Shaping a nanobody against a DUF3168 domain-containing protein

The target is a DUF3168 domain-containing protein from Nocardiaceae: MSEPLDFPDAELVTMALLDDLGWTCTALPDPAEWAKLGTIIAINRVGGGCDDGITDRALMSVVVVDATRPKAWATAAKVRCRILGAARSLAGGFLIDNTREEVGNTQEPDLAGDNRFVESSYWISFRAQ

The starting binder is a nanobody of 119 residues: EVQLVESGGGVVQPGGSLRLSCAASGFIIRFANMYWYRQAAGIERELIASIDVYGNTDYVDSVKGRFTISRDNSENTMYLQMNSLRAEDTGLYYCAAILAIRGEETLYWGQGTLVTVSS

Backbone model:
Amino acid sequence: MSEPLDFPDAELVTMALLDDLGWTCTALPDPAEWAKLGTIIAINRVGGGCDDGITDRALMSVVVVDATRPKAWATAAKVRCRILGAARSLAGGFLIDNTREEVGNTQEPDLAGDNRFVESSYWISFRAQ
Amino acid sequence: EVQLVESGGGVVQPGGSLRLSCAASGFIIRFANMYWYRQAAGIERELIASIDVYGNTDYVDSVKGRFTISRDNSENTMYLQMNSLRAEDTGLYYCAAILAIRGEETLYWGQGTLVTVSS
């Protein structure tokens, strides 16, 4: 046992949690590719930290893109349920400590007039493991 | 295909200004964390500025207050405004993105643009 425990990569764990709901990534591909990919879930860590040395609390941005506005909202609702239900569960081989919604599902108003995406954010926390 | 292309480098006197551009293709910069690095001769590349998907920016202390990272989402282009340039700012400037797809990370760089600060 030569390596100390460390905090999981919050982006990779969150991608694993959501991977069966869509094509997960940390950057949206060009819109020309979206129809080919179907449901897209873009995930980025945008804040948080481990101020007590014990728990890493990550602020995660989530963007859902789908073929139509109703499908994007439907997928975003499934993502919300999956994340909020993930406390004390495993994803990607790592234990999620807790989850909390920061910003509920909403639409980005200024992306080229495209209304097929839904944005949200969540706090997702981990202990070293 | 993901590509990053830097431009705007050149020769400038101390105290001068330059604006670097990073044109991205193959992904939408609005929905990616983006970075500027620089490399002076004989030194490892260093991260100098970042911008996240919410527009939050961060800078290394040596450039804070002098450099401003920004992006134009309609042009899919990131910028680095460099003011009050000093000789120690001389180097090759790279834009970068670390993108993960289904848990696999790939680091993308441009070819770099040269900035020379000399009298």
């Amino acid at each position: 046992m030569s390596e100390p425990l460390d905090f999981p990569d919050a982006e990779l764990v969150t991608m694993a949690l959501l991977d069966d709901l869509g094509w997960t990534c940390t950057a949206l591909p060009d819109p020309a590719e979206w129809a080919k990919l179907g449901t897209i879930i873009a995930i980025n860590r945008v804040g948080g930290g481990c101020d007590d040395g014990i728990t890493d609390r990550a602020l995660m941005s989530v963007v859902v893109v789908d073929a139509t506005r109703p499908k994007a909202w439907a997928t975003a609702a499934k993502v919300r349920c999956r994340i909020l239900g993930a406390a004390r569960s495993l994803a990607g081989g790592f234990l999620i400590d807790n989850t909390r919604e920061e910003v509920g599902n909403t639409q980005e108003p200024d992306l080229a007039g495209d209304n097929r995406f839904v944005e949200s954010s969540y706090w997702i926390s981990f202990r070293a493991q | 295909e993901v590509q990053l292309v830097e431009s705007g480098g050149g020769v400038v006197q101390p105290g001068g200004s330059l604006r670097l551009s990073c044109a991205a293709s193959g992904f939408i910069i609005r929905f990616a964390n983006m970075y500027w690095y620089r490399q002076a001769a004989g030194i490892e590349r260093e991260l100098i500025a970042s911008i996240d998907v919410y527009g939050n920016t961060d800078y290394v202390d040596s450039v804070k207050g002098r450099f401003t990272i920004s992006r134009d989402n309609s042009e899919n282009t990131m910028y680095l405004q460099m003011n009050s340039l000093r000789a120690e700012d001389t180097g090759l400037y790279y834009c970068a993105a670390i993108l993960a797809i289904r848990g696999e990370e790939t680091l993308y760089w441009g070819q770099g643009t040269l900035v020379t600060v000399s009298s």

The site centres on the target's strand and loop from W23 to D30, which the binder's CDR1 and CDR3 loops meet through backbone hydrogen bonds. CDR1 and CDR2 also cover target strands bearing V46, V63, F117 and E119, while CDR3 reaches a target helix bearing E11, L12 and M15. Residues are numbered sequentially along each chain, without an antibody numbering scheme.

All structures and binding effects here are computed, not measured. Every mutation is in the binder, and each variant is made from the best design so far and compared with it.

What do F31V and E105R do to the starting design? Predicted affinity rises, and both are carried forward. In CDR1, the smaller V31 still touches target L28 and V63 but no longer reaches L111 or F117. In CDR3, E105 sits near the like charge of target D9, whereas R105 forms salt bridges with target D9 and E11. Relief of that repulsion probably outweighs the lost packing, though neither mutation is tested alone.

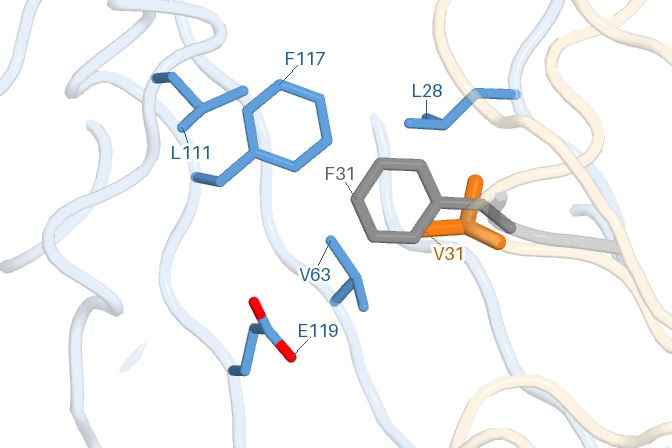
F31V beside target L28, V63, L111 and F117, with the old side chain gray, the new one orange and target residues blue. These views use one predicted model apiece and draw its polar contacts as dashes; the text counts only contacts that most of the models share.

How does Y54R fare together with R105E? Predicted affinity falls sharply, and the pair is dropped. The variant has no reliable modelled pose, so only the old contacts can guide us. It removes a CDR2 ring that lies against target V46 and S61, and it restores a negative charge where R105 pairs with target D9 and E11. Either could be costly.

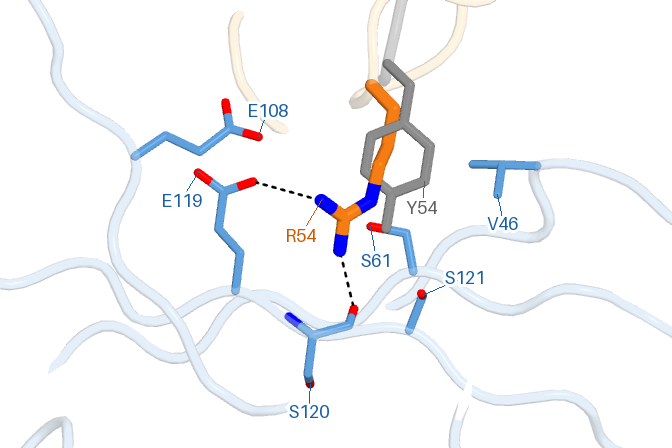
Y54R near target V46, S61 and E119.

What happens with N33L and Y54K? They are predicted to destabilize the complex greatly and are not kept. The binder cannot be placed with confidence. Leucine lacks the amide with which N33 hydrogen-bonds to the backbone of target R45, and lysine is plausibly a poor substitute for the flat ring of Y54 against target V46.

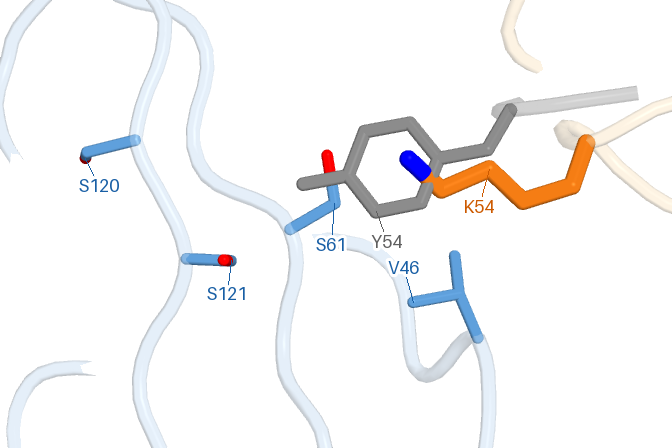
Y54K near target V46, S61 and S121.

What about N33T with L99Y? This pair is predicted to be neutral, and the best design so far stands. T33 loses the bond to target R45 and only grazes target N44, while Y99 in CDR3 rests on target A27 as leucine does. Elsewhere, binder V31 and N56 gain hydrogen bonds to the target backbone, and binder R102 loses contact with target W23 and T24. Gains and losses may roughly cancel.

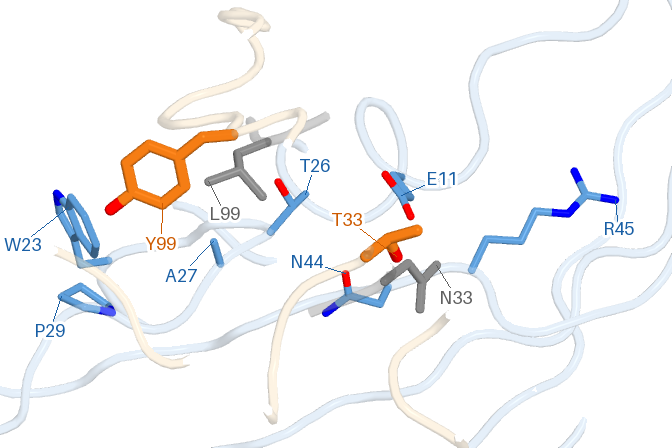
L99Y and N33T with target A27, N44 and R45.

How does the complex respond to N56I and R105F? Predicted affinity decreases steeply, so neither is retained. N56 in CDR2 only skims target V46, whereas R105 pairs with target D9 and E11. A large nonpolar ring may suit that acidic patch badly, but there is no dependable pose to check, and isoleucine could contribute.

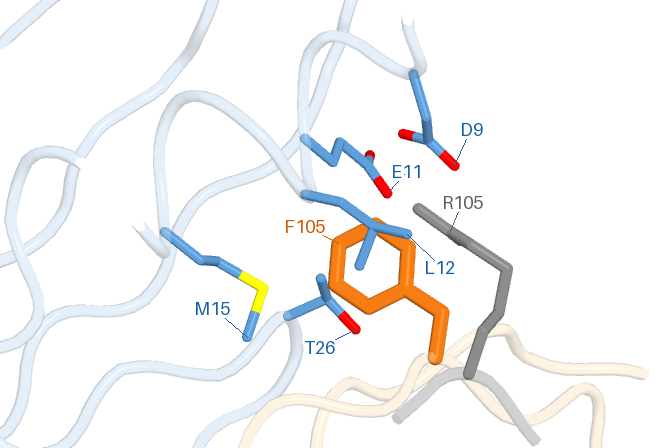
R105F, laid onto the earlier design's pose, near target D9, E11 and L12.

What is the effect of A100I and I101R? They are predicted to be harmful and are set aside. A100 in CDR3 touches target M15 while its backbone hydrogen-bonds to target T26, and its neighbour I101 lies against target W23. The new pose is uncertain. A branched side chain could crowd the backbone pairing, and arginine brings a charge to a hydrophobic contact.

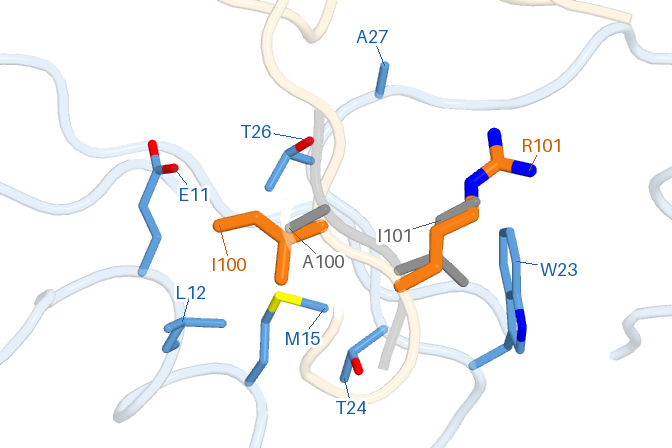
A100I and I101R near target M15, W23 and T26.

Where do N56D and L99F lead? Predicted affinity falls, and the design stays as it is. F99 touches target T26 as well as A27, while D56 loses even the faint contact that asparagine has with target V46. A negative charge at 56 may be unwelcome on this acidic target, but the contacts do not clearly explain the decline.

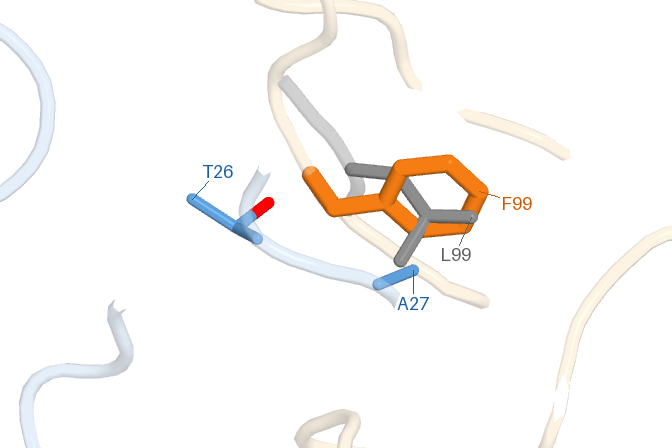
L99F beside target T26 and A27.

What comes of V31F and D52L? They are predicted to stabilize the complex, and this variant becomes the best design so far. F31 keeps target L28 and V63, regains target F117, and hydrogen-bonds through its backbone to target N44. L52 in CDR2 meets target V46 as aspartate does, but is presumably a better match for that nonpolar side chain. Binder Y54 also gains target S121, and binder N56 bonds to the backbone of target V46. The share due to each mutation is unknown.

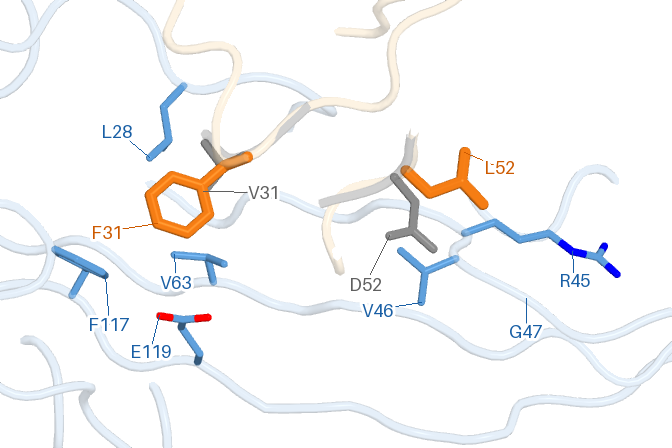
V31F and D52L with target L28, V46, V63 and F117.

How do F31W and R105P compare with that design? Predicted affinity increases, and both are adopted. W31 covers target L28, V63 and F117 as phenylalanine does, without the bond to N44. P105 exchanges the salt bridges to target D9 and E11 for packing against target L12, which suggests that a positive charge is dispensable here. Binder I101 gains target A27 and binder R102 pairs with target E33, while binder I28 and A32 lose target W34 and A27, respectively. A broader ring or a stiffer CDR3 could account for the gain.

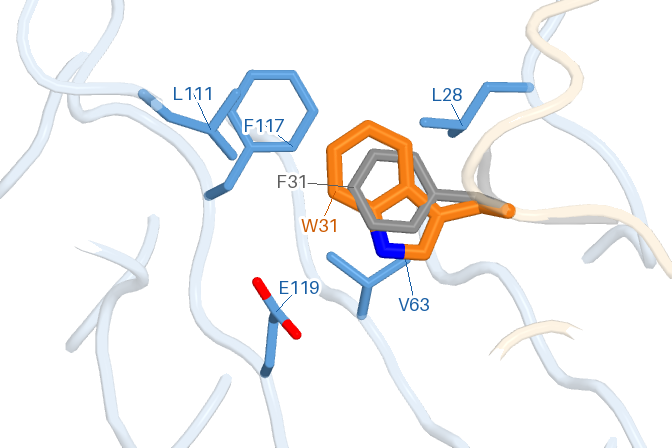
F31W among target L28, V63 and F117.

What if N33Y is combined with R102P? The pair is predicted to be strongly deleterious and is discarded. No trustworthy pose emerges. The mutations remove the amide that bonds to target R45 and the arginine that lies on target W23 and pairs with E33. Proline might also distort CDR3 close to its backbone pairing with the target.

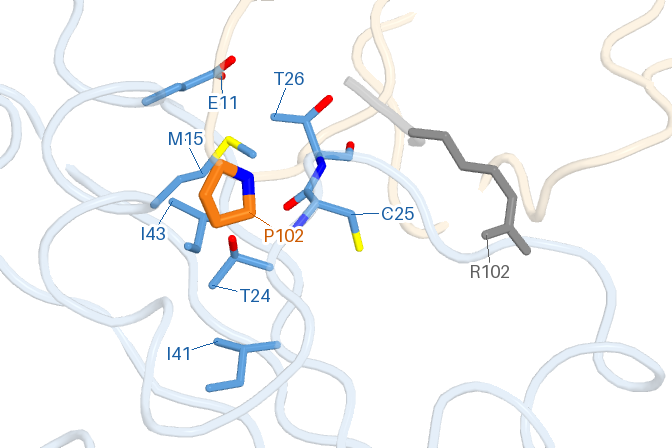
R102P, laid onto the earlier design's pose, near target M15, T24 and T26.

How do L99Y and A100G turn out? Predicted affinity falls a long way, and neither is kept. Y99 still meets target A27, and G100 keeps the backbone bonds to target T26 but loses M15. CDR3 gains contacts with target M15, T24 and T26 elsewhere, while binder I101 and R102 lose target A27 and E33. Since L99Y appears in an earlier neutral pair, suspicion falls on glycine, which removes a methyl group and may loosen the loop.

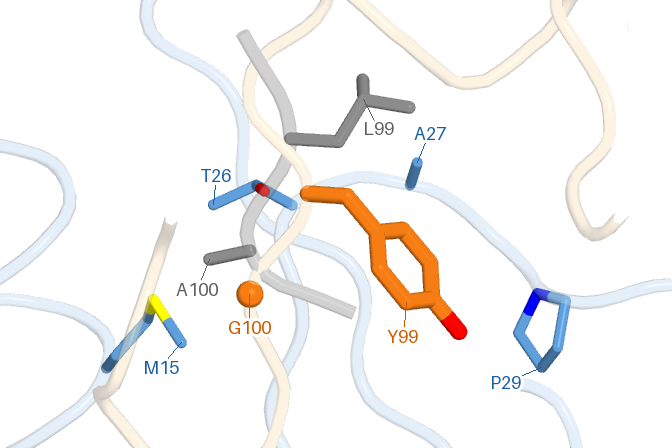
A100G and L99Y beside target M15, T26 and A27.

What follows from I28Y and L99T? They are predicted to be very harmful and are rejected. Binder I28 in CDR1 pairs its backbone with target L28 and nestles against target L28 and P31, while binder L99 covers target A27. Tyrosine may be too bulky and threonine too short and polar, although the variant's pose is too uncertain to tell.

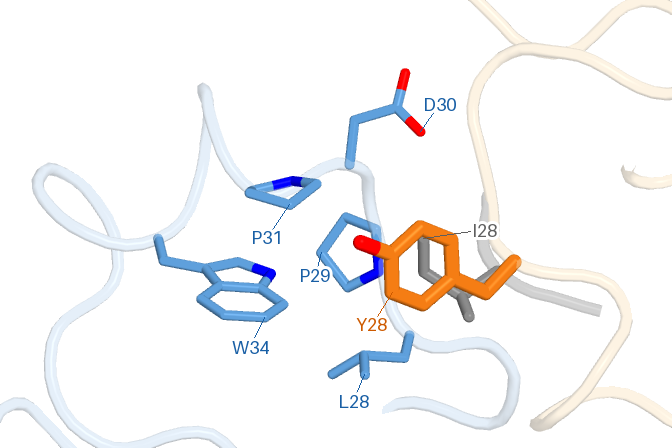
I28Y near target L28, P31 and W34.

What do Y54H and I98L change? They are predicted to be harmless, with no clear gain, so the best design so far remains. H54 stays against target V46 and bonds to its backbone, but loses target S61 and S121. Binder V53 and N56 lose their contacts with target V46, and binder W31 gains target E108. Residue 98 hardly reaches target T26 in either form. Set beside the arginine and lysine variants, this suggests that a flat ring suits position 54.

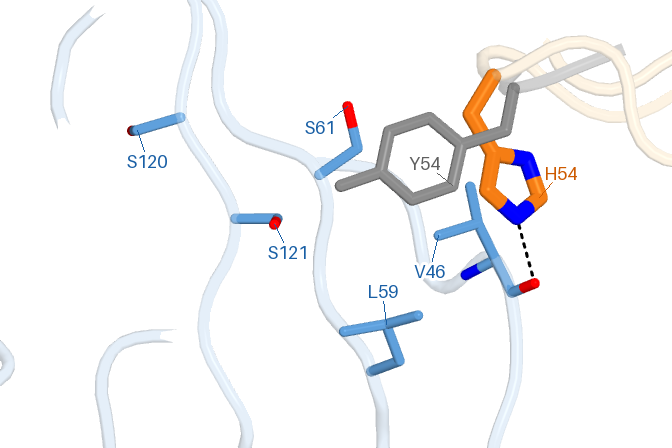
Y54H beside target V46, S61 and S121.

How does A100L do alongside I101F? Predicted affinity decreases markedly, and the pair is left behind. L100 keeps the contacts with target M15 and T26. F101 lies on target A27 and P29, as isoleucine now does, and adds a backbone hydrogen bond to target W23. These contacts do not explain the loss, though strain from the larger side chains is one possibility.

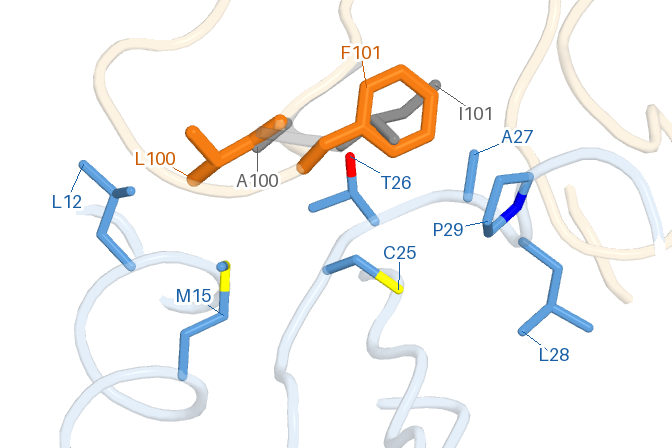
A100L and I101F with target M15, T26, A27 and P29.

What is the result of L52Y and I101V? They are predicted to destabilize the complex and are not carried forward. Y52 still touches target V46, but V101 leaves target A27 and P29 for W23, and binder R102 switches its salt bridge from target E33 to D19. This CDR3 arrangement may be less favorable, or tyrosine may fit less well than leucine.

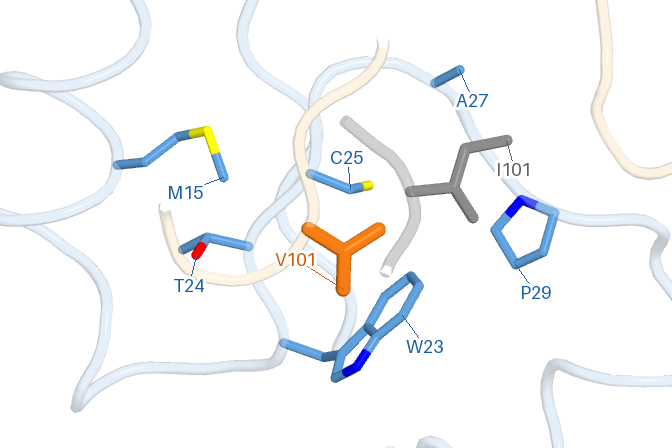
I101V near target W23, A27 and P29.

And R30S with P105F? Predicted affinity falls heavily, leaving the best design so far in place. The binder finds no convincing pose. Serine cannot reproduce the salt bridge from R30 in CDR1 to target E119, and phenylalanine replaces a compact proline against target L12. Both variants carrying F105 fare poorly, though each has a second mutation.

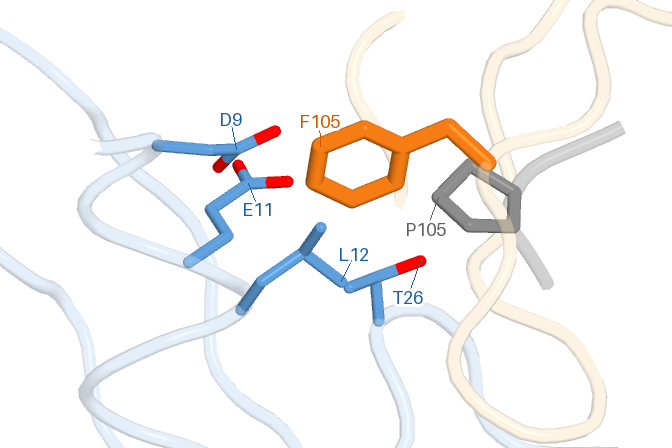
P105F, laid onto the earlier design's pose, near target D9, E11 and L12.

How do R30Q and N56L affect the complex? They are predicted to be deleterious and are dropped. Q30 loses the salt bridge to target E119 and finds no lasting partner. L56 cannot make asparagine's bond to the backbone of target V46 and only brushes that residue. A new bond from binder Y54 to the backbone of target S120 apparently does not repay these losses.

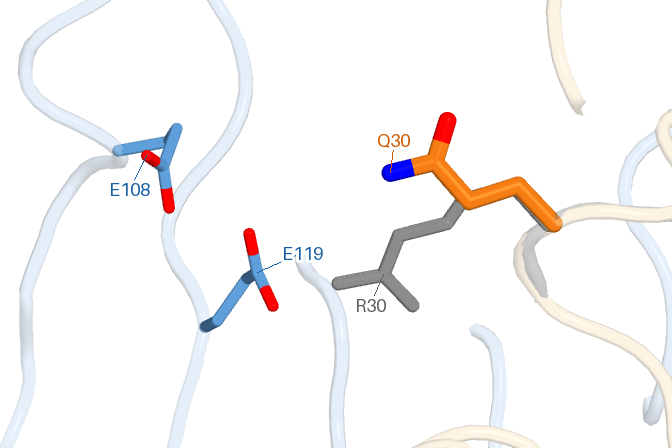
R30Q near target E108 and E119.

What do W31F and A100R bring? Predicted affinity decreases greatly, and neither is adopted. F31 keeps tryptophan's partners and adds target N44 and E119, while R100 retains target M15 and T26. However, binder R102 loses target E33, and binder P105 loses target L12. Since F31 serves in an earlier best design, the likelier cause is a long, charged residue at 100 disturbing CDR3.

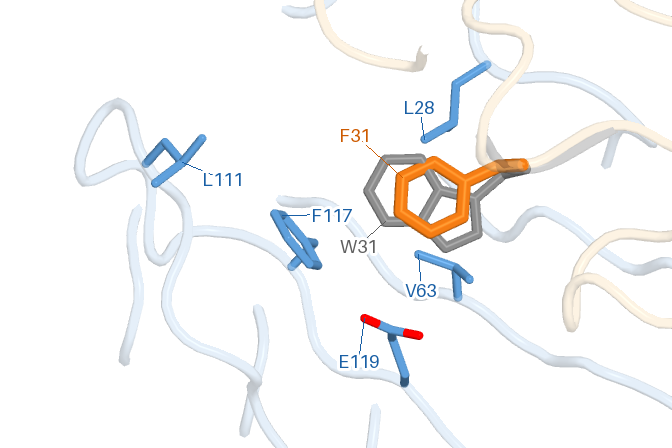
W31F among target L28, V63, F117 and E119.

The best design overall differs from the start by F31W, D52L and E105P. Its predicted affinity is far higher, and its interface is modelled with moderate confidence.

Its sequence is: EVQLVESGGGVVQPGGSLRLSCAASGFIIRWANMYWYRQAAGIERELIASILVYGNTDYVDSVKGRFTISRDNSENTMYLQMNSLRAEDTGLYYCAAILAIRGEPTLYWGQGTLVTVSS

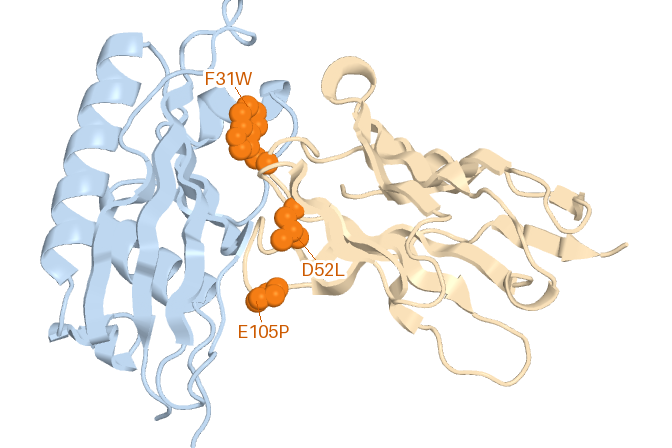
The final complex, with the target pale blue, the binder pale orange and the side chains that differ from the start as orange spheres.

Against this target, the predictions favor backbone pairing surrounded by well-fitted hydrophobic side chains. Binder I28 and A100 pair with target L28 and T26, and binder L99 and I101 cover the loop around target A27. An aromatic residue at binder position 31, tryptophan in the best design, spans target L28, V63 and F117. Leucine at 52 and a tyrosine or histidine ring at 54 suit target V46, and proline at 105 suits target L12. Binder R30 and R102 supply salt bridges to target E119 and E33, while binder N33 and N56 bond to the target backbone, although threonine appears tolerated at 33.

The predictions favor keeping alanine at 100, since every variant with a larger or smaller residue there does worse. They also argue against glutamate or phenylalanine at 105, a long basic side chain at 54, and loss of the positive charge at 30. Because the mutations come in pairs, each of these preferences remains an inference.